The target is a PadR family transcriptional regulator from Cytophagia.

Target sequence: MEKEHLGELEELILLLVVMLKEEAYGFAIRKALKDQANRTVTIGAVHGTVNRLEKKGFVESDMSDATEVRGGRRKRIFTVTASGKKALQKSQELKVSLWTQIPEFSLGNQ

Starting binder sequence: SRAERARLAELTRFFDDLRGDLPDMPPDDDPGEARIRRLARRNERANRPLRAASGASVREQLAVAERIYRAFMRVARQ

Predicted complex (target, then binder):
């Protein structure tokens, strides 16, 4: 249970889904990966990754209501579950723990 | 079977979600994106008639969807 690891792309996508709130649909996630994380991936990689995250229980989804955005077309909107947020938190805590144990990173240039 | 129906529904939803995003994508010069578009379109063209046709089985629809999904995941992982 605690040994489900997040791949790098999975972690980035979970973070971006949280940041995008009610607008986390596939194209928006792909755009955010490029604009916010400097990662260029295909729309297929986004959907494949989100599909895996859903199978792990870290993401869930519902169809949006139609809006005037993009011609009122309904989109599947993804949200991060409590388990997904916990997995993100554990991943970050591990990195912080390791980072602070490296003197060169904690003290800057000395 | 029950498992086959569940898997078909899962794959159908996957491709429906992907198709929902394709109109927002710019015209595609990237070979990877172009292949993803073709696979999504191929799935739609192959499965829509089967879903509409009397007598088409869940197993037939699943075989098509699984084949295209496997090709899709190989491209998506590249």
């Amino acid at each position: 249970m605690e040994k489900e690891h997040l791949g790098e792309l999975e972690e980035l996508i979970l973070l971006l889904v949280v940041m995008l709130k009610e607008e986390a649909y596939g194209f928006a996630i792909r755009k955010a990966l490029k604009d916010q994380a400097n990662r260029t991936v295909t729309i297929g990689a986004v959907h494949g990754t989100v599909n895996r995250l859903e199978k792990k229980g870290f993401v869930e989804s519902d169809m949006s209501d139609a809006t005037e955005v993009r011609g009122g077309r309904r989109k599947r909107i993804f949200t991060v579950t409590a388990s997904g947020k916990k997995a993100l938190q554990k991943s970050q805590e591990l990195k912080v723990s390791l980072w602070t144990q490296i003197p060169e990173f904690s003290l800057g240039n000395q | 079977s029950r498992a086959e129906r569940a898997r078909l529904a899962e794959l159908t939803r996957f491709f429906d979600d992907l198709r929902g995003d394709l109109p927002d994508m710019p015209p595609d010069d990237d070979p990877g994106e172009a292949r993803i578009r073709r696979l999504a379109r191929r799935n739609e063209r192959a499965n829509r008639p089967l879903r509409a046709a009397s007598g088409a089985s869940v197993r037939e629809q699943l075989a098509v969807a699984e084949r295209i999904y496997r090709a899709f995941m190989r491209v998506a992982r590249q």

Every structure and binding effect described here is a computer prediction, not a measurement.

## Candidate 1: R13->Y and D24->F

In the binder's first helix, R13 forms a salt bridge with target E54, hydrogen-bonds to S61 and lies against the like-charged R76. Binder D24 touches target F27 and pairs with K75. Both become aromatic.

The predicted loss is large, and no reliable binding mode emerges. Removing two salt bridges together may be the cause, though neither swap can be blamed alone.

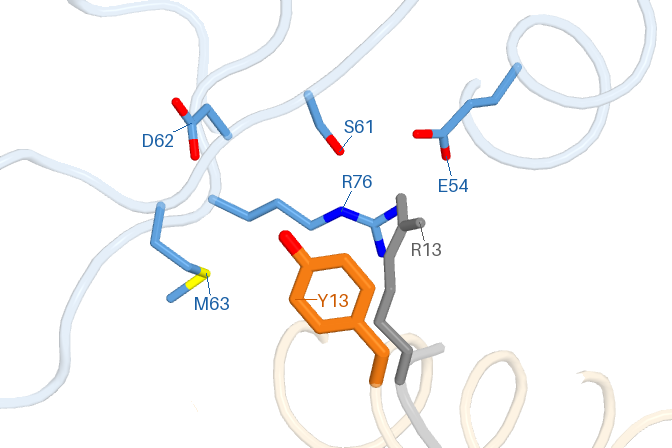
R13->Y near target E54, S61, M63 and R76, with the old side chain gray, the new one orange and target residues blue. In every panel, a dashed line is a polar contact in that particular model; the text counts only contacts that most of the models share.

## Candidate 2: D21->T

Binder D21, in helix 1, hydrogen-bonds to target H47 and the backbone of G26 and F27, while nestling against G26 and I43.

With threonine here, the candidate ranks far lower than the parent sequence and cannot be placed confidently on the target. A carboxylate can accept several hydrogen bonds at once, and threonine's lone hydroxyl probably cannot reproduce that network.

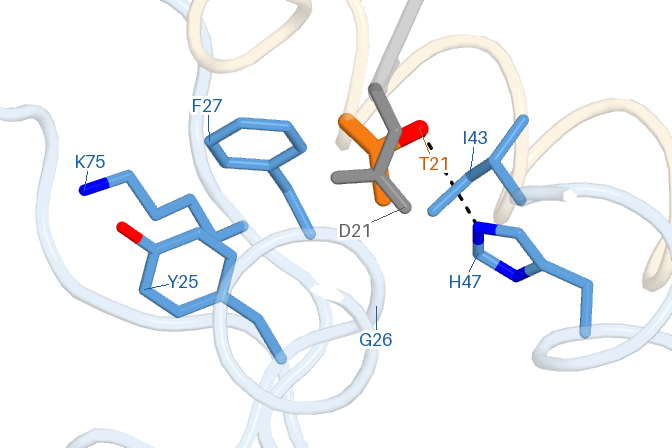
D21->T among target G26, F27, I43 and H47.

## Candidate 3: P23->L and F72->W

Binder P23, in helix 1, rests against target R73, and binder F72, in helix 3, covers target G44. Both side chains grow.

The pair underperforms in silico. L23 still meets target R73, but W72 finds no stable partner. Binder D24 also loses target F27, although binder L22 and E33 gain packing against target I43. Tryptophan may fit poorly over the glycine, but its effect is not separated from that of removing the proline.

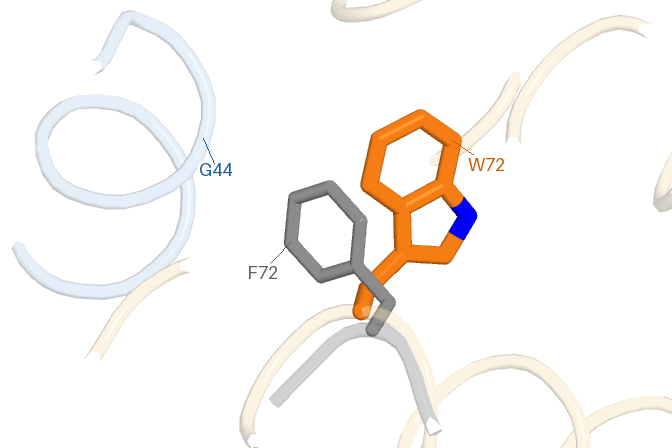
F72->W beside target G44.

## Candidate 4: F14->H

Binder F14, in helix 1, lies across target H47, G48 and N51. Histidine offers a smaller, more polar ring.

The swap is predicted to diminish binding sharply, leaving no dependable model of the complex. In this sequence, at least, the phenyl ring's broad contact seems to help seat the binder.

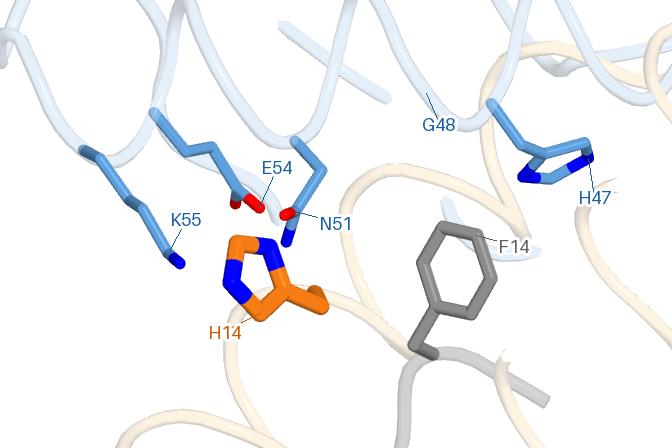
F14->H laid onto the parent's pose, near target H47, G48 and N51.

## Candidate 5: D17->G, P23->A and D24->L

All three swaps fall in helix 1. Binder D17 packs and forms a salt bridge with target R76, P23 touches target R73, and D24 contacts target F27 and K75.

This candidate outperforms the starting design in silico and becomes the parent sequence. L24 settles against target Y25 and F27, while G17 and A23 only graze the target. Binder R13 trades its bridge to target E54 for contact with M63, binder F14 loses target G48, and binder R7 no longer sits near the like-charged target K55. Leucine against two aromatic rings is a plausible source of the gain, but the swaps are not tested separately.

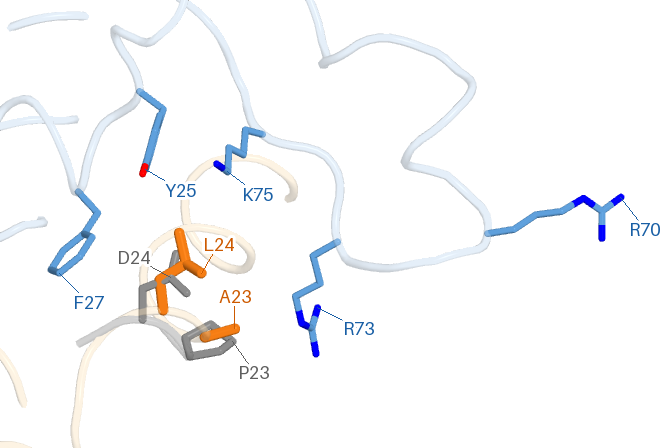
D24->L and P23->A with target Y25, F27, R73 and K75.

## Candidate 6: Y69->F

Binder Y69, in helix 3, touches target N51 and hydrogen-bonds to it. The swap removes only the hydroxyl.

The predicted effect is positive, so F69 joins the parent sequence. The ring stays against target N51 without the hydrogen bond. Perhaps that bond does not repay the cost of taking a hydroxyl out of water; the contacts alone do not explain the gain.

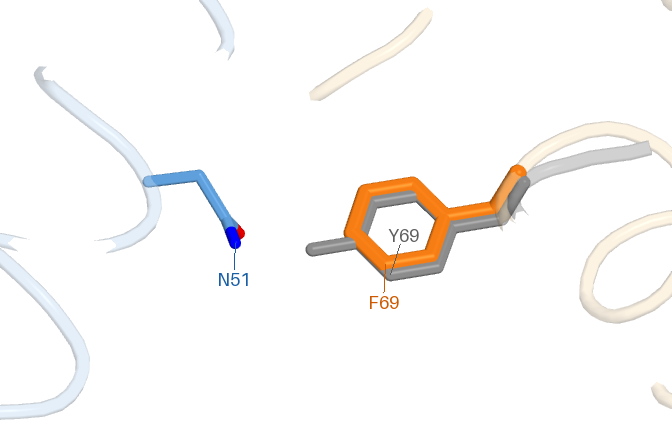
Y69->F next to target N51.

## Candidate 7: G20->S, I36->L and M73->A

Each binder helix receives a swap. G20 brushes target R73 and R74, I36 sits on target G44, and M73 covers target G48.

The result is a predicted loss, despite new contacts. S20 meets target R73 and hydrogen-bonds to the backbone of R74, and L36 reaches target I43 as well as G44. A73 loses contact, leaving target G48 to binder F72. Meanwhile, binder M25 and E33 both release target R30, and E33 also leaves target T42. Those losses may outweigh the additions.

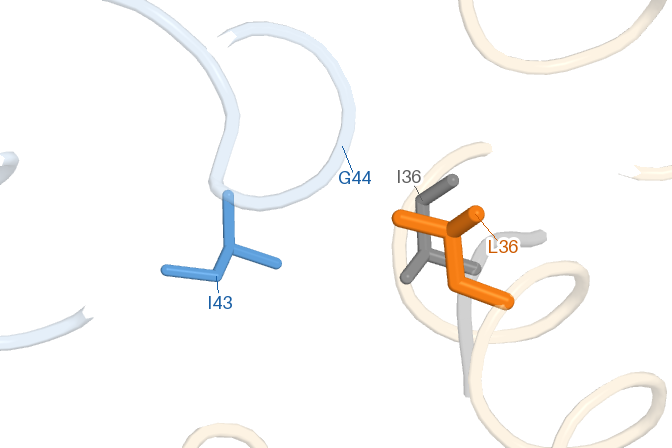
I36->L beside target I43 and G44.

## Candidate 8: E33->K

Binder E33, in helix 2, forms a salt bridge with target R30, leans on T42 and hydrogen-bonds to the backbone of I43. Lysine reverses its charge.

The candidate ranks lower. K33 holds no lasting contact, probably because lysine can neither pair with arginine nor accept a backbone hydrogen bond. Binder D29 and D30 engage target R30 instead, apparently without making up the difference.

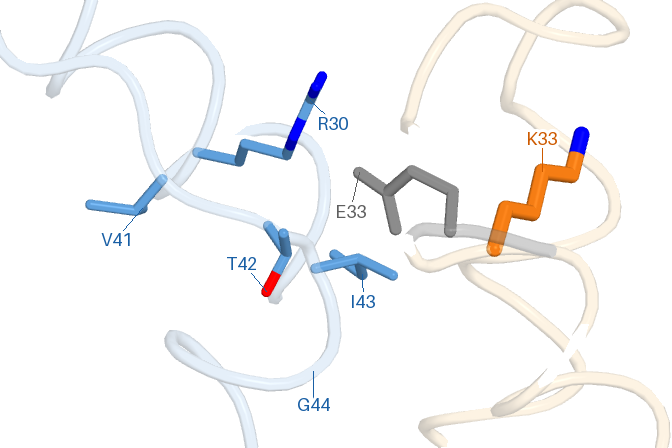
E33->K near target R30, T42 and I43.

## Candidate 9: L24->Y, E33->N and I36->L

Binder L24 lies against target Y25 and F27. In helix 2, E33 holds target R30, T42 and I43, and binder I36 touches target G44.

Together the swaps underperform badly in silico. Y24 only skims target F27, E68 and R73, and the shorter, neutral N33 hardly reaches the glutamate's partners. L36 again contacts target I43 and G44. Weakening the aromatic patch and the salt bridge together probably accounts for the size of the loss.

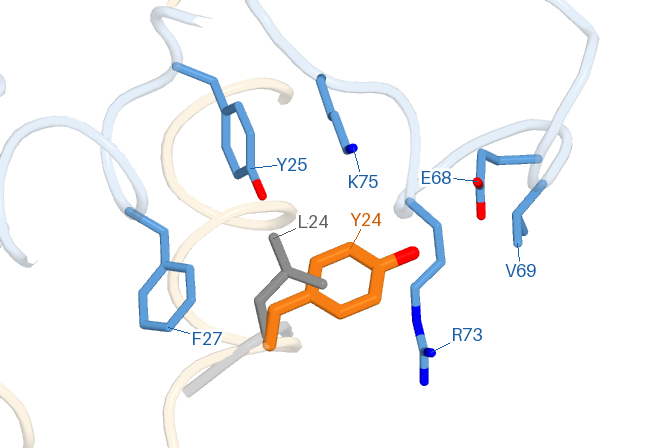
L24->Y with target Y25, F27, E68 and R73.

## Candidate 10: D16->Y and G17->Y

These helix 1 neighbours make only glancing contact: D16 with target M63 and R74, and G17 with target H47, M63 and R76.

The predicted effect is strongly negative. Y17 presses against target M63, K75 and R76, while Y16 merely brushes target R74. The binder shifts, and its F69 loses target N51. The added bulk may be pushing the helix out of position.

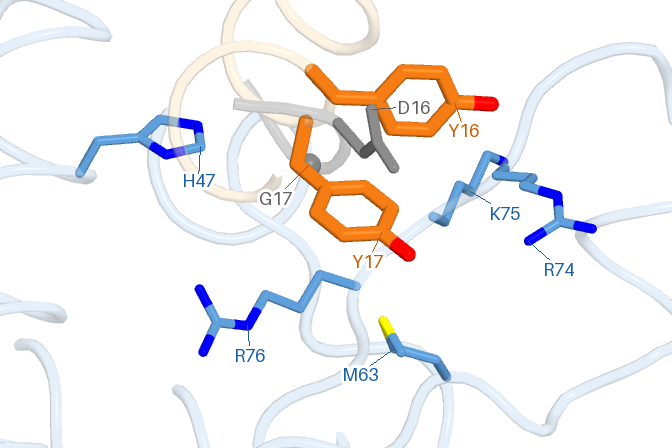
G17->Y and D16->Y near target M63, R74, K75 and R76.

## Candidate 11: F14->H and M73->Q

In the current parent sequence, binder F14 rests on target H47, and binder M73 on target G48. Both become more polar.

This pair is predicted to boost binding and is carried forward. H14 hydrogen-bonds to target N51, which binder F69 no longer touches. Q73 has no regular partner, but binder F72 extends over target G48, and binder R19 meets target R73.

Recall that F14->H alone gives a large predicted loss in candidate 4. Here F14 has less packing to give up, and the binder's Y69 hydroxyl is gone, which may free target N51 for histidine. M73->Q could also contribute. A swap's value can depend on the sequence around it.

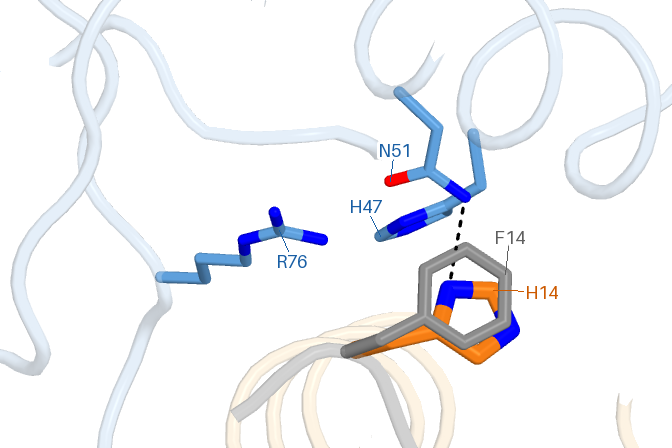
F14->H with target H47, N51 and R76.

## Candidate 12: I36->T

Binder I36 contacts target G44 from helix 2. Threonine keeps the branched shape but is smaller and polar.

The ranking is essentially unchanged, and the parent sequence keeps isoleucine. T36 only grazes target I43 and G44, while binder R19 and A76 lose their packing on target R73 and G44, respectively. These contacts seem to contribute little.

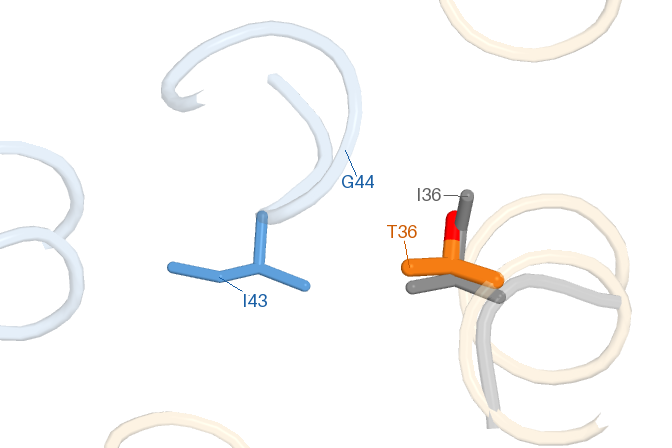
I36->T beside target I43 and G44.

## Candidate 13: D30->N, R42->E and G55->A

Binder D30, in a loop, lightly touches target T42. Binder R42, in helix 2, and G55, in a loop, have no consistent contact with the target.

The combination ranks lower, and none of the new residues engages the target. The contacts offer little explanation; altered charge or loop geometry within the binder might be responsible.

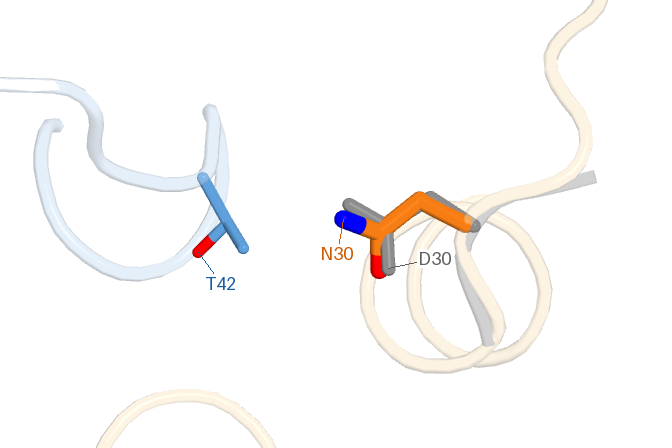
D30->N near target T42.

## Candidate 14: L18->Q and M25->W

Binder L18, in helix 1, sits against target I43 and H47. Binder M25, in the following loop, fits among target F27, R30 and I43.

A large predicted loss follows, with no trustworthy placement of the binder. Glutamine brings a polar amide to the hydrophobic target I43, and tryptophan may be too bulky to replace a flexible methionine. Either could be the cause.

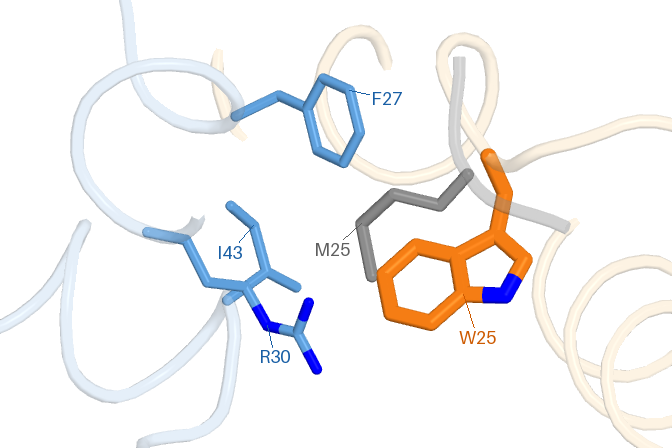
M25->W laid onto the parent's pose, with target F27, R30 and I43.

## Candidate 15: G17->D and A23->P

Binder G17 skims target H47, M63 and R76, and binder A23 just reaches target R73. Both swaps restore starting residues in helix 1.

The candidate ranks far lower, and its binding mode is uncertain. Proline can strain a helix, and aspartate needs more room than glycine. Yet the starting design accommodates both, so any such penalty presumably depends on the swaps adopted since.

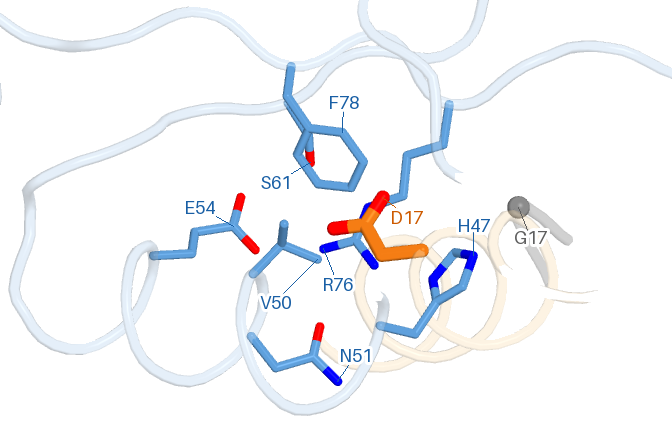
G17->D laid onto the parent's pose, near target H47, N51, E54 and R76.

## Candidate 16: G32->A, R41->A and A52->G

All three residues belong to the binder's helix 2, and none keeps contact with the target.

The predicted effect is about neutral, so the parent sequence stands. A32 brushes target T42, while binder R19 and E33 lose packing against target R73 and I43, respectively. These positions appear tolerant, although opposing effects could cancel.

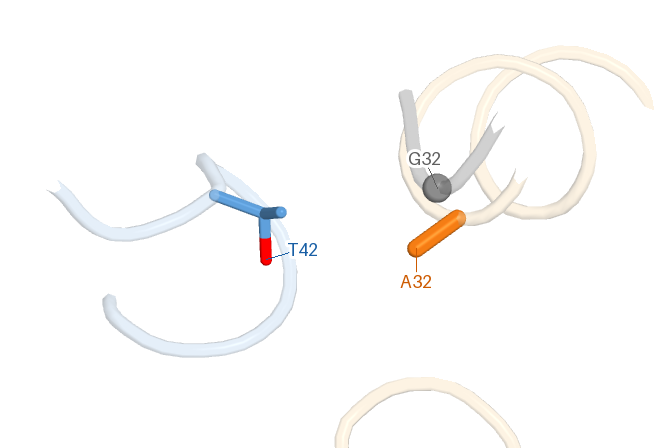
G32->A beside target T42.

## The resulting design

Candidate 11 is the best overall, ranking far higher than the start with a confidently predicted interface. It carries F14->H, D17->G, P23->A, D24->L, Y69->F and M73->Q.

Final binder sequence: SRAERARLAELTRHFDGLRGDLALMPPDDDPGEARIRRLARRNERANRPLRAASGASVREQLAVAERIFRAFQRVARQ

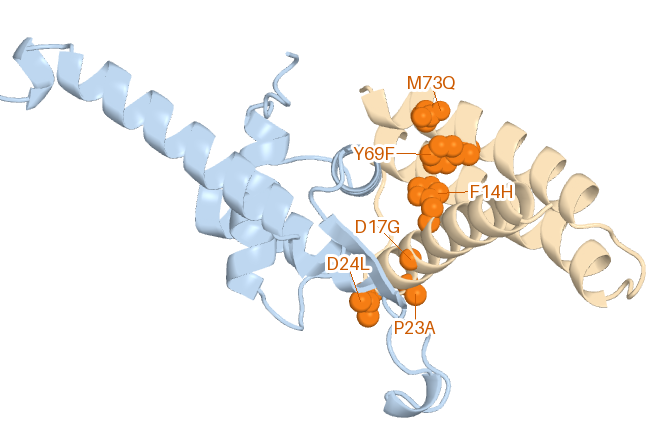
The final complex, with the target pale blue, the binder pale orange and side chains that differ from the start as orange spheres.

## What this target wants

The predictions favor two acidic anchors on the binder: D21 for target H47 and the G26 and F27 backbone, and E33 for target R30 and the I43 backbone. Around them, they favor medium-sized hydrophobic side chains at binder positions 18, 24 and 25, covering target Y25, F27 and I43, and phenylalanine at 72, lying over target G44 and G48. The evidence for these hydrophobic positions comes from combined swaps.

Near target N51, the favored binder has H14, but only in the later sequence that includes F69 and Q73. That sequence also does best with small residues at 17 and 23, while position 36 accepts isoleucine or threonine.

The predictions argue against removing either acidic anchor, and against the combinations that put tyrosines at binder positions 16 and 17, tryptophan at 25 or 72, or glutamine at 18. Extra contacts bring no predicted gain here when they come at the cost of the anchors or the binder's position.